Client: The target is a DUF47 domain-containing protein: MEWLKRFIKPRQSNFLQLLIQQGEYTIVSVESLKAYLKKPNEKRSVQARQVEKDADEVHRILVHELEDSFVTPLDREDIFALSRALDNFIDYVYDTIEEMEIFDLEPFTAVSQIADLLLEMARELHLTMERLIDHPRVANEHARRVKKLENAVERAYRQSLADLFQGPEDTEHIMHMLKCREVLRHLSNAADQGDKAADIVMDIGVKWS

The starting design is a 76-residue minibinder: NEARELRNEAIKYLYGEDDIDSKVIGKAFRVLLREGEKGDKEARRLFREAAKKAAKEVNSGLTDAFVDRIVNAIFS

Co-folded model of the target and the binder:
């Protein structure tokens, strides 16, 4: 029976390490967006796509491990939902780059401002994952910071929509406004995924108290 | 009153044969957007259809499918 224990034990720590790795990818994902915004080109777009692919693979590995495991360190539904929220965050960040390329849209102030807030959020998400098991009250503090940052993104998003109205009053500008609004919506959606991850962490904390 | 006149210009843009000044249509878009956000279903419909027409006329690269997705998100 000793040989069987060697195949079982690493799985508990593996889920936490995979979540921490996903948290790291939220940071790398937003950094790749900021790099693209600083100098839009194919090289930086391809790098951002590779980050999204690598991050998606981590999520797939976690889901496969959940399907094969009989024992998990947390509620299986919470692990899955947390991993999905982090993966969706990364997907929406990359979608921003992809749609800017489809629309042939140059970087603009609002996308850069919201990307700054998302980087702060990604750093808090990563710290949340690192503390999730061993320091759940510290993880909750970071989760509350994520929710505060989501509110800041929503405020910046709404202000940016209002600012878009101040441009020229012609149909070409209206089409430009629609493109910018759609790009900004992806970043708002990324922040929503961060907020969902924070809610899951806080719910885990309630279960333990 | 001015909002009703601009809505009528959007209707002329969609269904009339006359060319409408791009600036007038741009102002109409702003009115339709504001009224649609308040829940006016006809304004939402007019905004969507006018956006599809304008997207083609200015060679924006926005397809009908992209316009539908954007407009759905705006009015959801």
């Amino acid at each position: 029976m000793e040989w069987l224990k060697r195949f079982i034990k690493p799985r508990q720590s593996n889920f936490l390490q995979l979540l921490i790795q996903q948290g790291e990818y939220t940071i790398v994902s937003v950094e790749s967006l900021k790099a693209y915004l600083k100098k839009p080109n194919e090289k930086r777009s391809v790098q951002a796509r590779q980050v999204e692919k690598d991050a998606d693979e981590v999520h797939r590995i976690l889901v496969h491990e959940l399907e094969d495991s009989f024992v998990t360190p947390l509620d299986r539904e919470d692990i899955f939902a947390l991993s999905r929220a982090l993966d969706n965050f990364i997907d929406y960040v990359y979608d921003t780059i992809e749609e800017m390329e489809i629309f042939d849209l140059e970087p603009f102030t609002a996308v850069s401002q919201i990307a700054d807030l998302l980087l702060e959020m990604a750093r808090e998400l990563h710290l949340t994952m690192e503390r999730l098991i061993d320091h759940p009250r510290v993880a909750n503090e970071h989760a509350r910071r994520v929710k505060k940052l989501e509110n800041a993104v929503e405020r910046a998003y709404r202000q940016s929509l209002a600012d878009l109205f101040q441009g020229p009053e012609d149909t070409e500008h209206i089409m430009h406004m629609l493109k910018c609004r759609e790009v900004l919506r992806h970043l708002s959606n990324a922040a929503d995924q961060g907020d969902k991850a924070a809610d899951i962490v806080m719910d885990i904390g309630v279960k333990w108290s | 009153n001015e909002a009703r006149e601009l809505r009528n210009e959007a209707i002329k843009y969609l269904y009339g044969e006359d060319d409408i000044d791009s600036k007038v249509i741009g102002k109409a878009f702003r009115v339709l957007l504001r009224e649609g956000e308040k829940g006016d279903k006809e304004a939402r419909r007019l905004f969507r259809e006018a956006a599809k027409k304008a997207a083609k006329e200015v060679n924006s690269g926005l397809t009908d499918a992209f316009v539908d997705r954007i407009v759905n998100a705006i009015f959801s």

How does it sit?

Consultant: All structures and outcomes here are computed from predictions of the interface, not measured. The binder's second helix lies along the target from Phe165 to Ile174, much of it loop, and reaches Arg181. Its third helix covers target Thr171 and Met175. The following loop and fourth helix meet the target's helices around Glu99, Phe103 and Leu178 to Arg185. Every residue we discuss numbered above 76 is the target's; the rest are the binder's.

Client: What about glutamate 37 to isoleucine with isoleucine 74 to valine? Both meet target Arg181, Glu37 through a salt bridge.

Consultant: That variant ranks far worse than the start, with no reliable placement on the target. Removing the charge and trimming the packing probably leaves Arg181 poorly held.

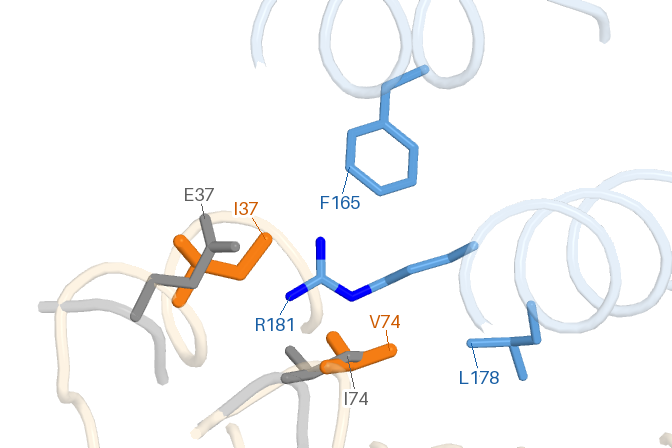
Glutamate 37 to isoleucine and isoleucine 74 to valine near Arg181, with old side chains gray, new ones orange and target residues blue. Dashes in these pictures mark polar contacts in a single prediction; a bond that most other predictions lack is treated as absent in the text.

Client: And serine 22 to aspartate with leucine 33 to methionine? In the second helix, Ser22 hydrogen-bonds to target Thr171 and Leu33 rests against Phe165.

Consultant: The modelled interaction gets much stronger, making this the best design so far, and both swaps carry forward. Asp22 keeps the hydrogen bonds, Met33 touches Met177 as well as Phe165, and Leu62 gains Met175. Aspartate may accept those bonds better, and methionine reaches farther. Either could outweigh Asp22's closeness to the negative Asp170 and the loss of Arg30's salt bridge to Glu169.

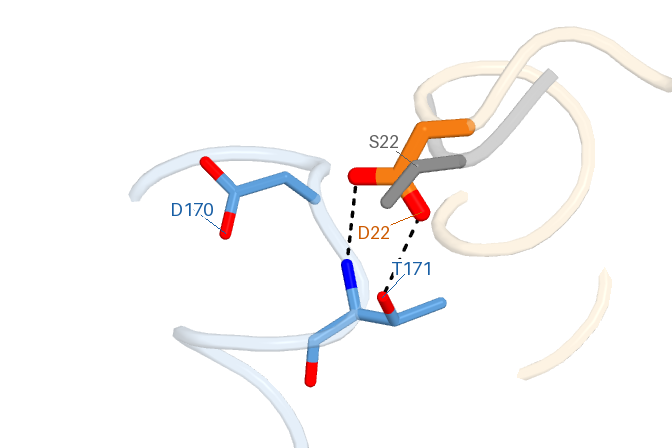
Serine 22 to aspartate beside target Asp170 and Thr171.

Client: From there, valine 58 to leucine and phenylalanine 66 to alanine? Val58 touches target Met175, while Phe66 covers Ile102 and Phe103.

Consultant: It ranks worse. Leu58 shifts to Thr171 and Glu172, Ala54 loses Thr171, and Ala66 makes no lasting contact. Reduced hydrophobic packing is a plausible cause.

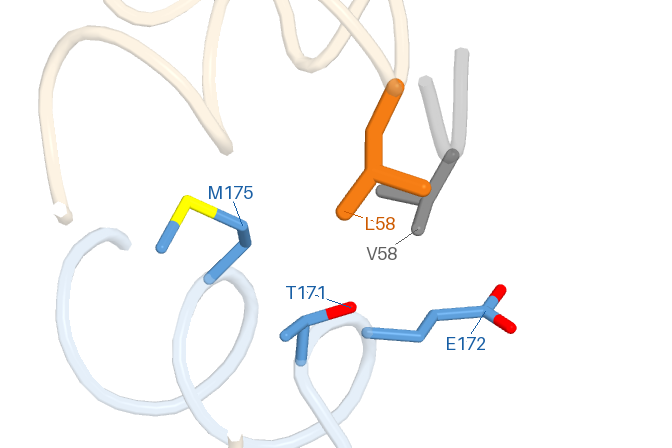
Valine 58 to leucine with target Thr171, Glu172 and Met175.

Client: Alanine 54 to leucine, serine 60 to tyrosine and alanine 73 to aspartate? Ala54 meets target Thr171 and Met175, and Ala73 meets Arg185. Ser60 touches Met175 and has a backbone hydrogen bond to Lys179.

Consultant: The modelled interaction gets far weaker, and no dependable complex emerges. Three small residues grow at once, so crowding seems likely.

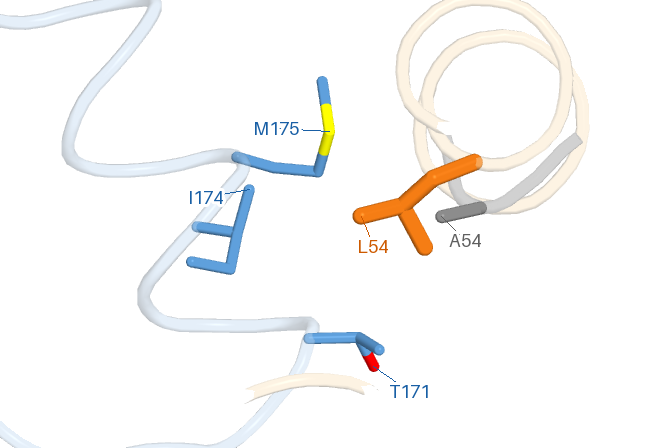
Alanine 54 to leucine near target Thr171, Ile174 and Met175.

Client: How about leucine 62 to isoleucine with isoleucine 70 to tyrosine? Leu62, in the loop, contacts target Phe103, Met175 and Lys179; Ile70 lies against Leu178 and Glu182.

Consultant: This ranks far worse, leaving the binder's position uncertain. Tyrosine may be too bulky against the target helix, though altered branching in the loop could also matter.

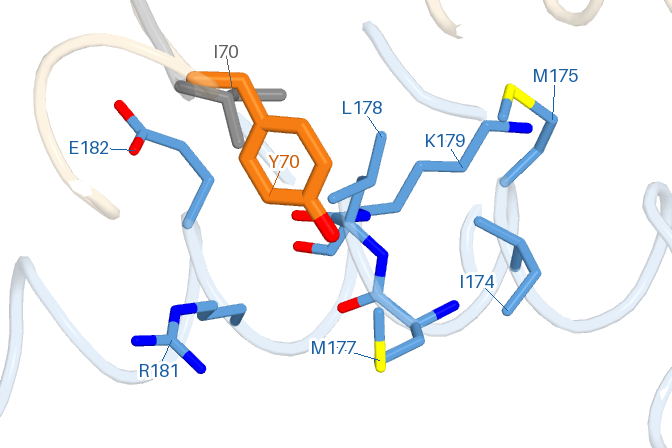
Isoleucine 70 to tyrosine, overlaid on the earlier pose, near target Leu178 and Glu182.

Client: Aspartate 22 to tyrosine, lysine 27 to arginine and glutamate 37 to glutamine? Asp22 bonds to target Thr171, Lys27 touches Glu169, and Glu37 pairs with Arg181.

Consultant: A much weaker modelled interaction results, without a trustworthy arrangement. Tyrosine probably cannot reproduce aspartate's compact hydrogen bonding, and neutral glutamine cannot form a salt bridge.

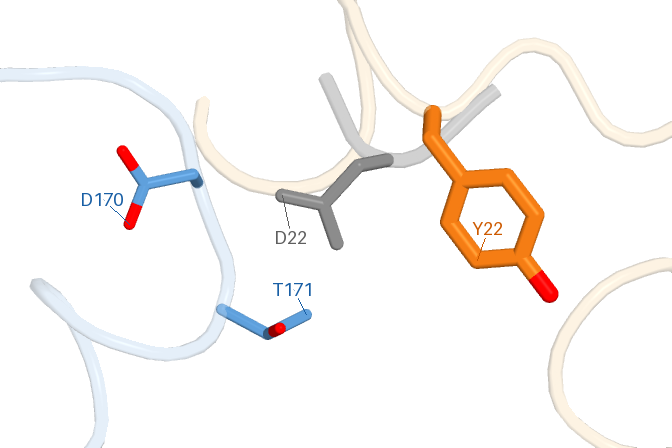
Aspartate 22 to tyrosine beside target Asp170 and Thr171.

Client: What of aspartate 22 to threonine with arginine 30 to alanine? Asp22 holds target Thr171. Arg30 hydrogen-bonds to the backbone of Phe165, Gly167 and Pro168, and also touches Glu169 and Ile174.

Consultant: The pair ranks far worse, and its docking is unresolved. Alanine has nothing to reach those backbone carbonyls with, which may release the target loop.

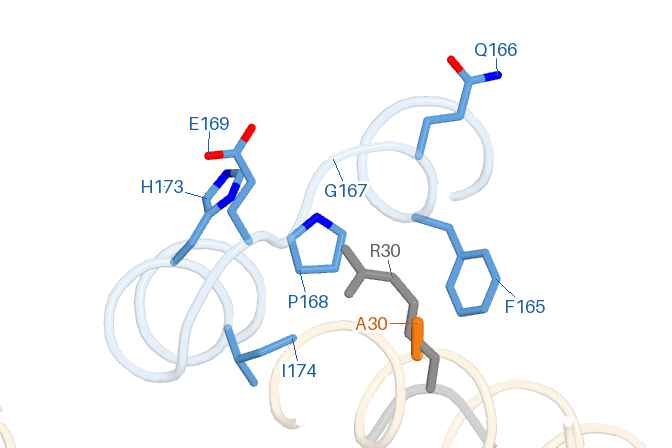
Arginine 30 to alanine with target Phe165, Gly167 and Pro168.

Client: Isoleucine 25 to tyrosine and arginine 30 to methionine? Ile25 leans on target Thr171, near the backbone that Arg30 holds.

Consultant: The modelled interaction weakens sharply, with no clear placement. Methionine is long but lacks arginine's hydrogen-bond donors, and tyrosine might crowd Thr171.

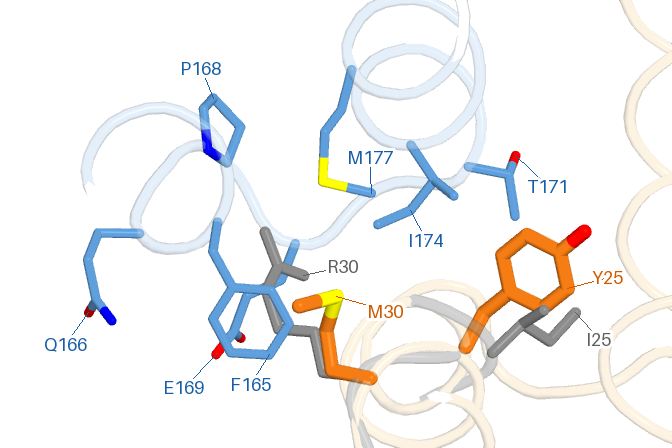
Arginine 30 to methionine and isoleucine 25 to tyrosine, overlaid on the earlier pose, near target Phe165 and Thr171.

Client: Phenylalanine 29 to tyrosine, arginine 30 to lysine and arginine 69 to histidine? Phe29 touches target Thr171 and Ile174, Arg30 bonds to the loop, and Arg69 forms salt bridges with Glu99 and Glu182.

Consultant: It ranks far worse and yields no reliable contacts. Lysine keeps the charge but perhaps cannot span several carbonyls as arginine does. The mostly neutral histidine or the added hydroxyl could equally be responsible.

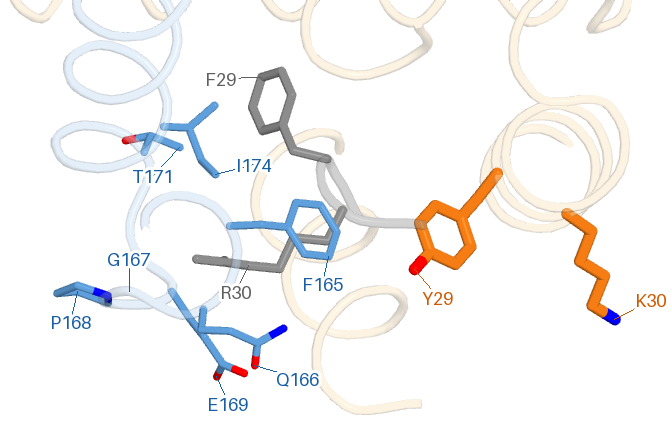
Arginine 30 to lysine and phenylalanine 29 to tyrosine, overlaid on the earlier pose, near target Phe165 and Ile174.

Client: And isoleucine 25 to threonine with phenylalanine 29 to isoleucine? Both touch target Thr171, and Phe29 also covers Ile174.

Consultant: The modelled interaction is far weaker, and the binder finds no convincing seat. Both side chains shrink, probably thinning the nonpolar cover over this patch.

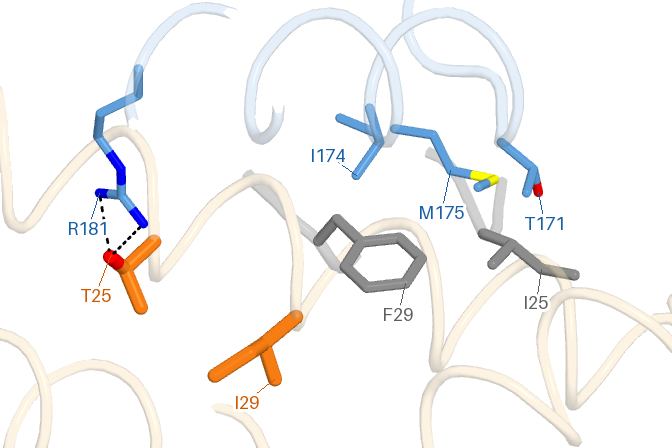
Phenylalanine 29 to isoleucine and isoleucine 25 to threonine near target Thr171 and Ile174.

Client: Aspartate 22 to alanine, arginine 30 to leucine and arginine 69 to glycine? These hold target Thr171, the loop backbone, and Glu99 with Glu182, respectively.

Consultant: That combination ranks far worse, with no dependable pose. It likely suffers from losing polar anchors across the site, and glycine may also loosen the fourth helix.

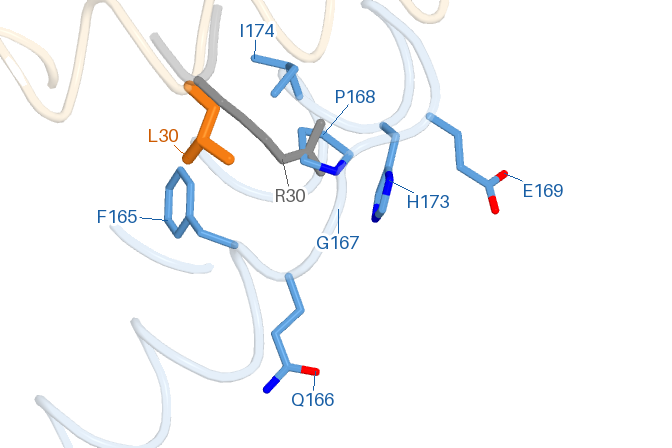
Arginine 30 to leucine with target Phe165, Gly167 and Pro168.

Client: Glutamate 37 to aspartate, isoleucine 70 to leucine and alanine 73 to lysine? Glu37 pairs with target Arg181, Ile70 meets Leu178 and Glu182, and Ala73 touches Arg185.

Consultant: Here the modelled interaction gets much weaker, and the geometry is uncertain. Aspartate may fall short of Arg181, while lysine could repel Arg185.

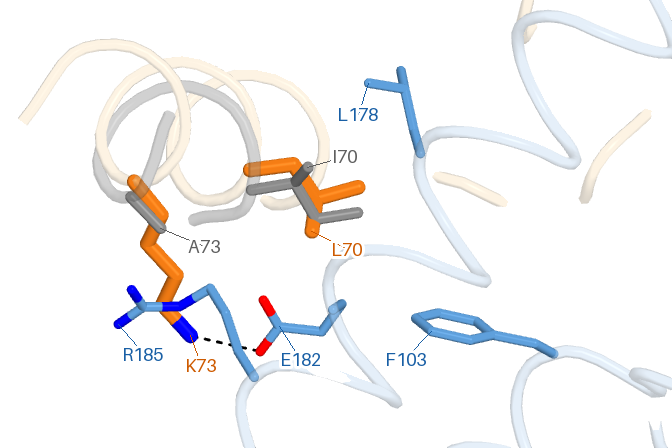
Isoleucine 70 to leucine and alanine 73 to lysine near target Leu178, Glu182 and Arg185.

Client: Arginine 30 to threonine with isoleucine 74 to alanine? Arg30 grips the target loop, and Ile74 rests on Arg181.

Consultant: The variant ranks far worse and cannot be placed reliably. Both replacements are probably too short to keep those contacts.

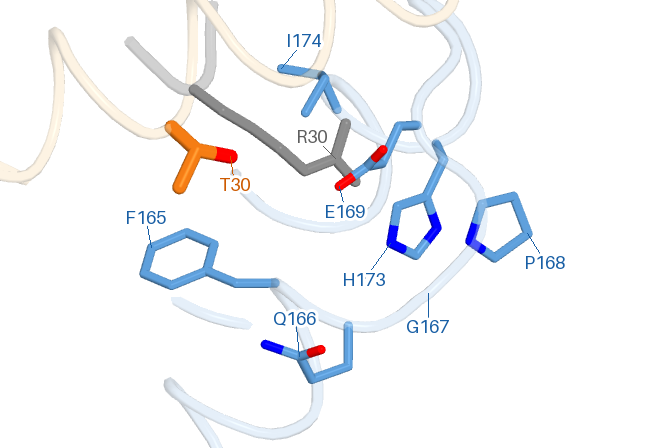
Arginine 30 to threonine with target Phe165, Gly167 and Pro168.

Client: Glutamate 37 to tyrosine and phenylalanine 66 to arginine? Glu37 bridges to target Arg181, and Phe66 lies on Ile102 and Phe103.

Consultant: The modelled interaction becomes far weaker, with no settled complex. Losing the acidic partner for Arg181 may explain it, or a long positive side chain may not suit position 66.

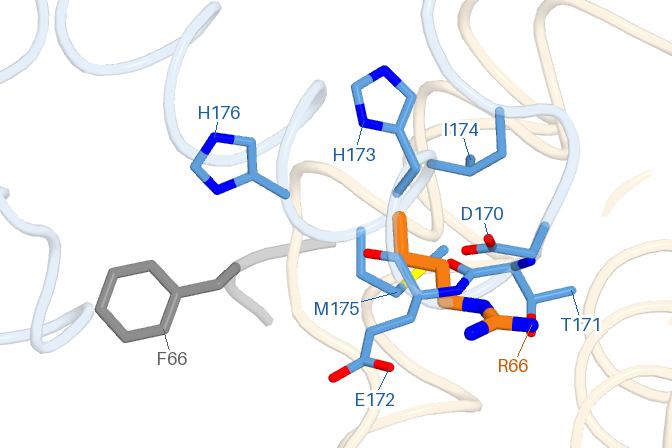
Phenylalanine 66 to arginine, overlaid on the earlier pose, with target Asp170 through His176.

Client: Alanine 54 to valine, valine 58 to lysine and phenylalanine 66 to aspartate? Ala54 touches target Thr171 and Met175, Val58 touches Met175, and Phe66 covers Ile102 and Phe103.

Consultant: This ranks better than the best design so far, and all three swaps stay. Val54 keeps both contacts, Lys58 only grazes Thr171, and Asp66 retains Phe103. Phe29 loses Thr171 and Leu62 loses Met175. Valine may fill the space at 54 more snugly, but the contacts don't explain the gain, and no single swap can take credit.

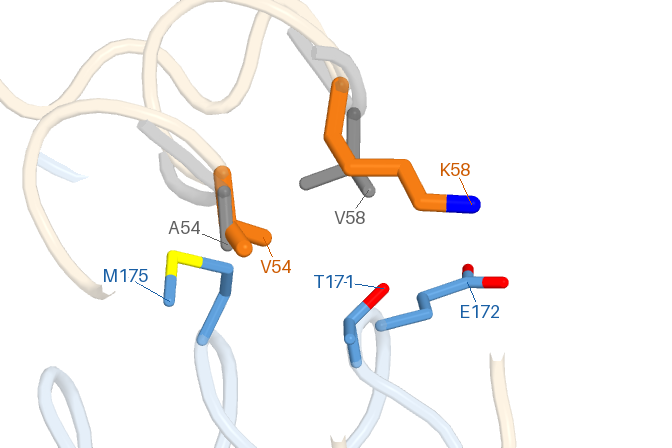
Alanine 54 to valine and valine 58 to lysine near target Thr171, Glu172 and Met175.

Client: Which design is best overall?

Consultant: The one carrying Asp22, Met33, Val54, Lys58 and Asp66. It ranks far better than the start, with a confidently predicted interface: NEARELRNEAIKYLYGEDDIDDKVIGKAFRVLMREGEKGDKEARRLFREAAKKVAKEKNSGLTDADVDRIVNAIFS

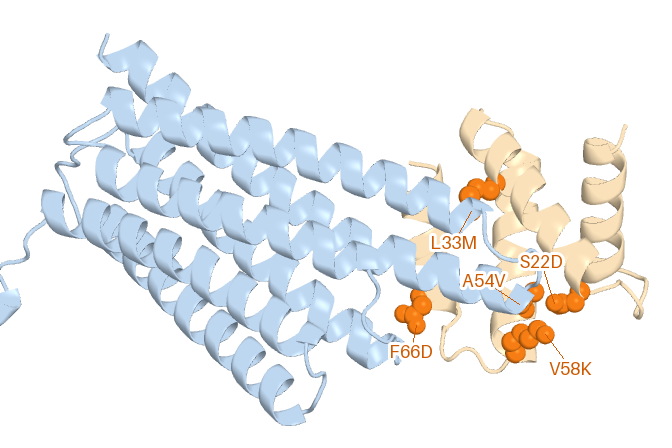
The whole final complex, target pale blue and binder pale orange, with side chains that differ from the start as orange spheres.

Client: So what does this target want from a binder?

Consultant: The predictions favor polar anchors around a nonpolar core. The binder's anchors are a compact hydrogen-bond acceptor at 22 for Thr171, arginine at 30 for the loop backbone, glutamate at 37 for Arg181, and arginine at 69 for Glu99 and Glu182. Between them, Ile25, Phe29, Met33, Phe47, Val54, Leu62, Ile70 and Ile74 supply hydrophobic packing, notably over target Phe165, Ile174, Met175, Met177 and Leu178. Positions 58 and 66 can accept lysine and aspartate, at least alongside Val54.

They disfavor replacing Arg30, Glu37 or Arg69, shrinking Phe29 or Ile74, adding large side chains at 25, 54, 60 or 70, and putting charge at 73. Since every variant combines swaps, each of these preferences remains an inference.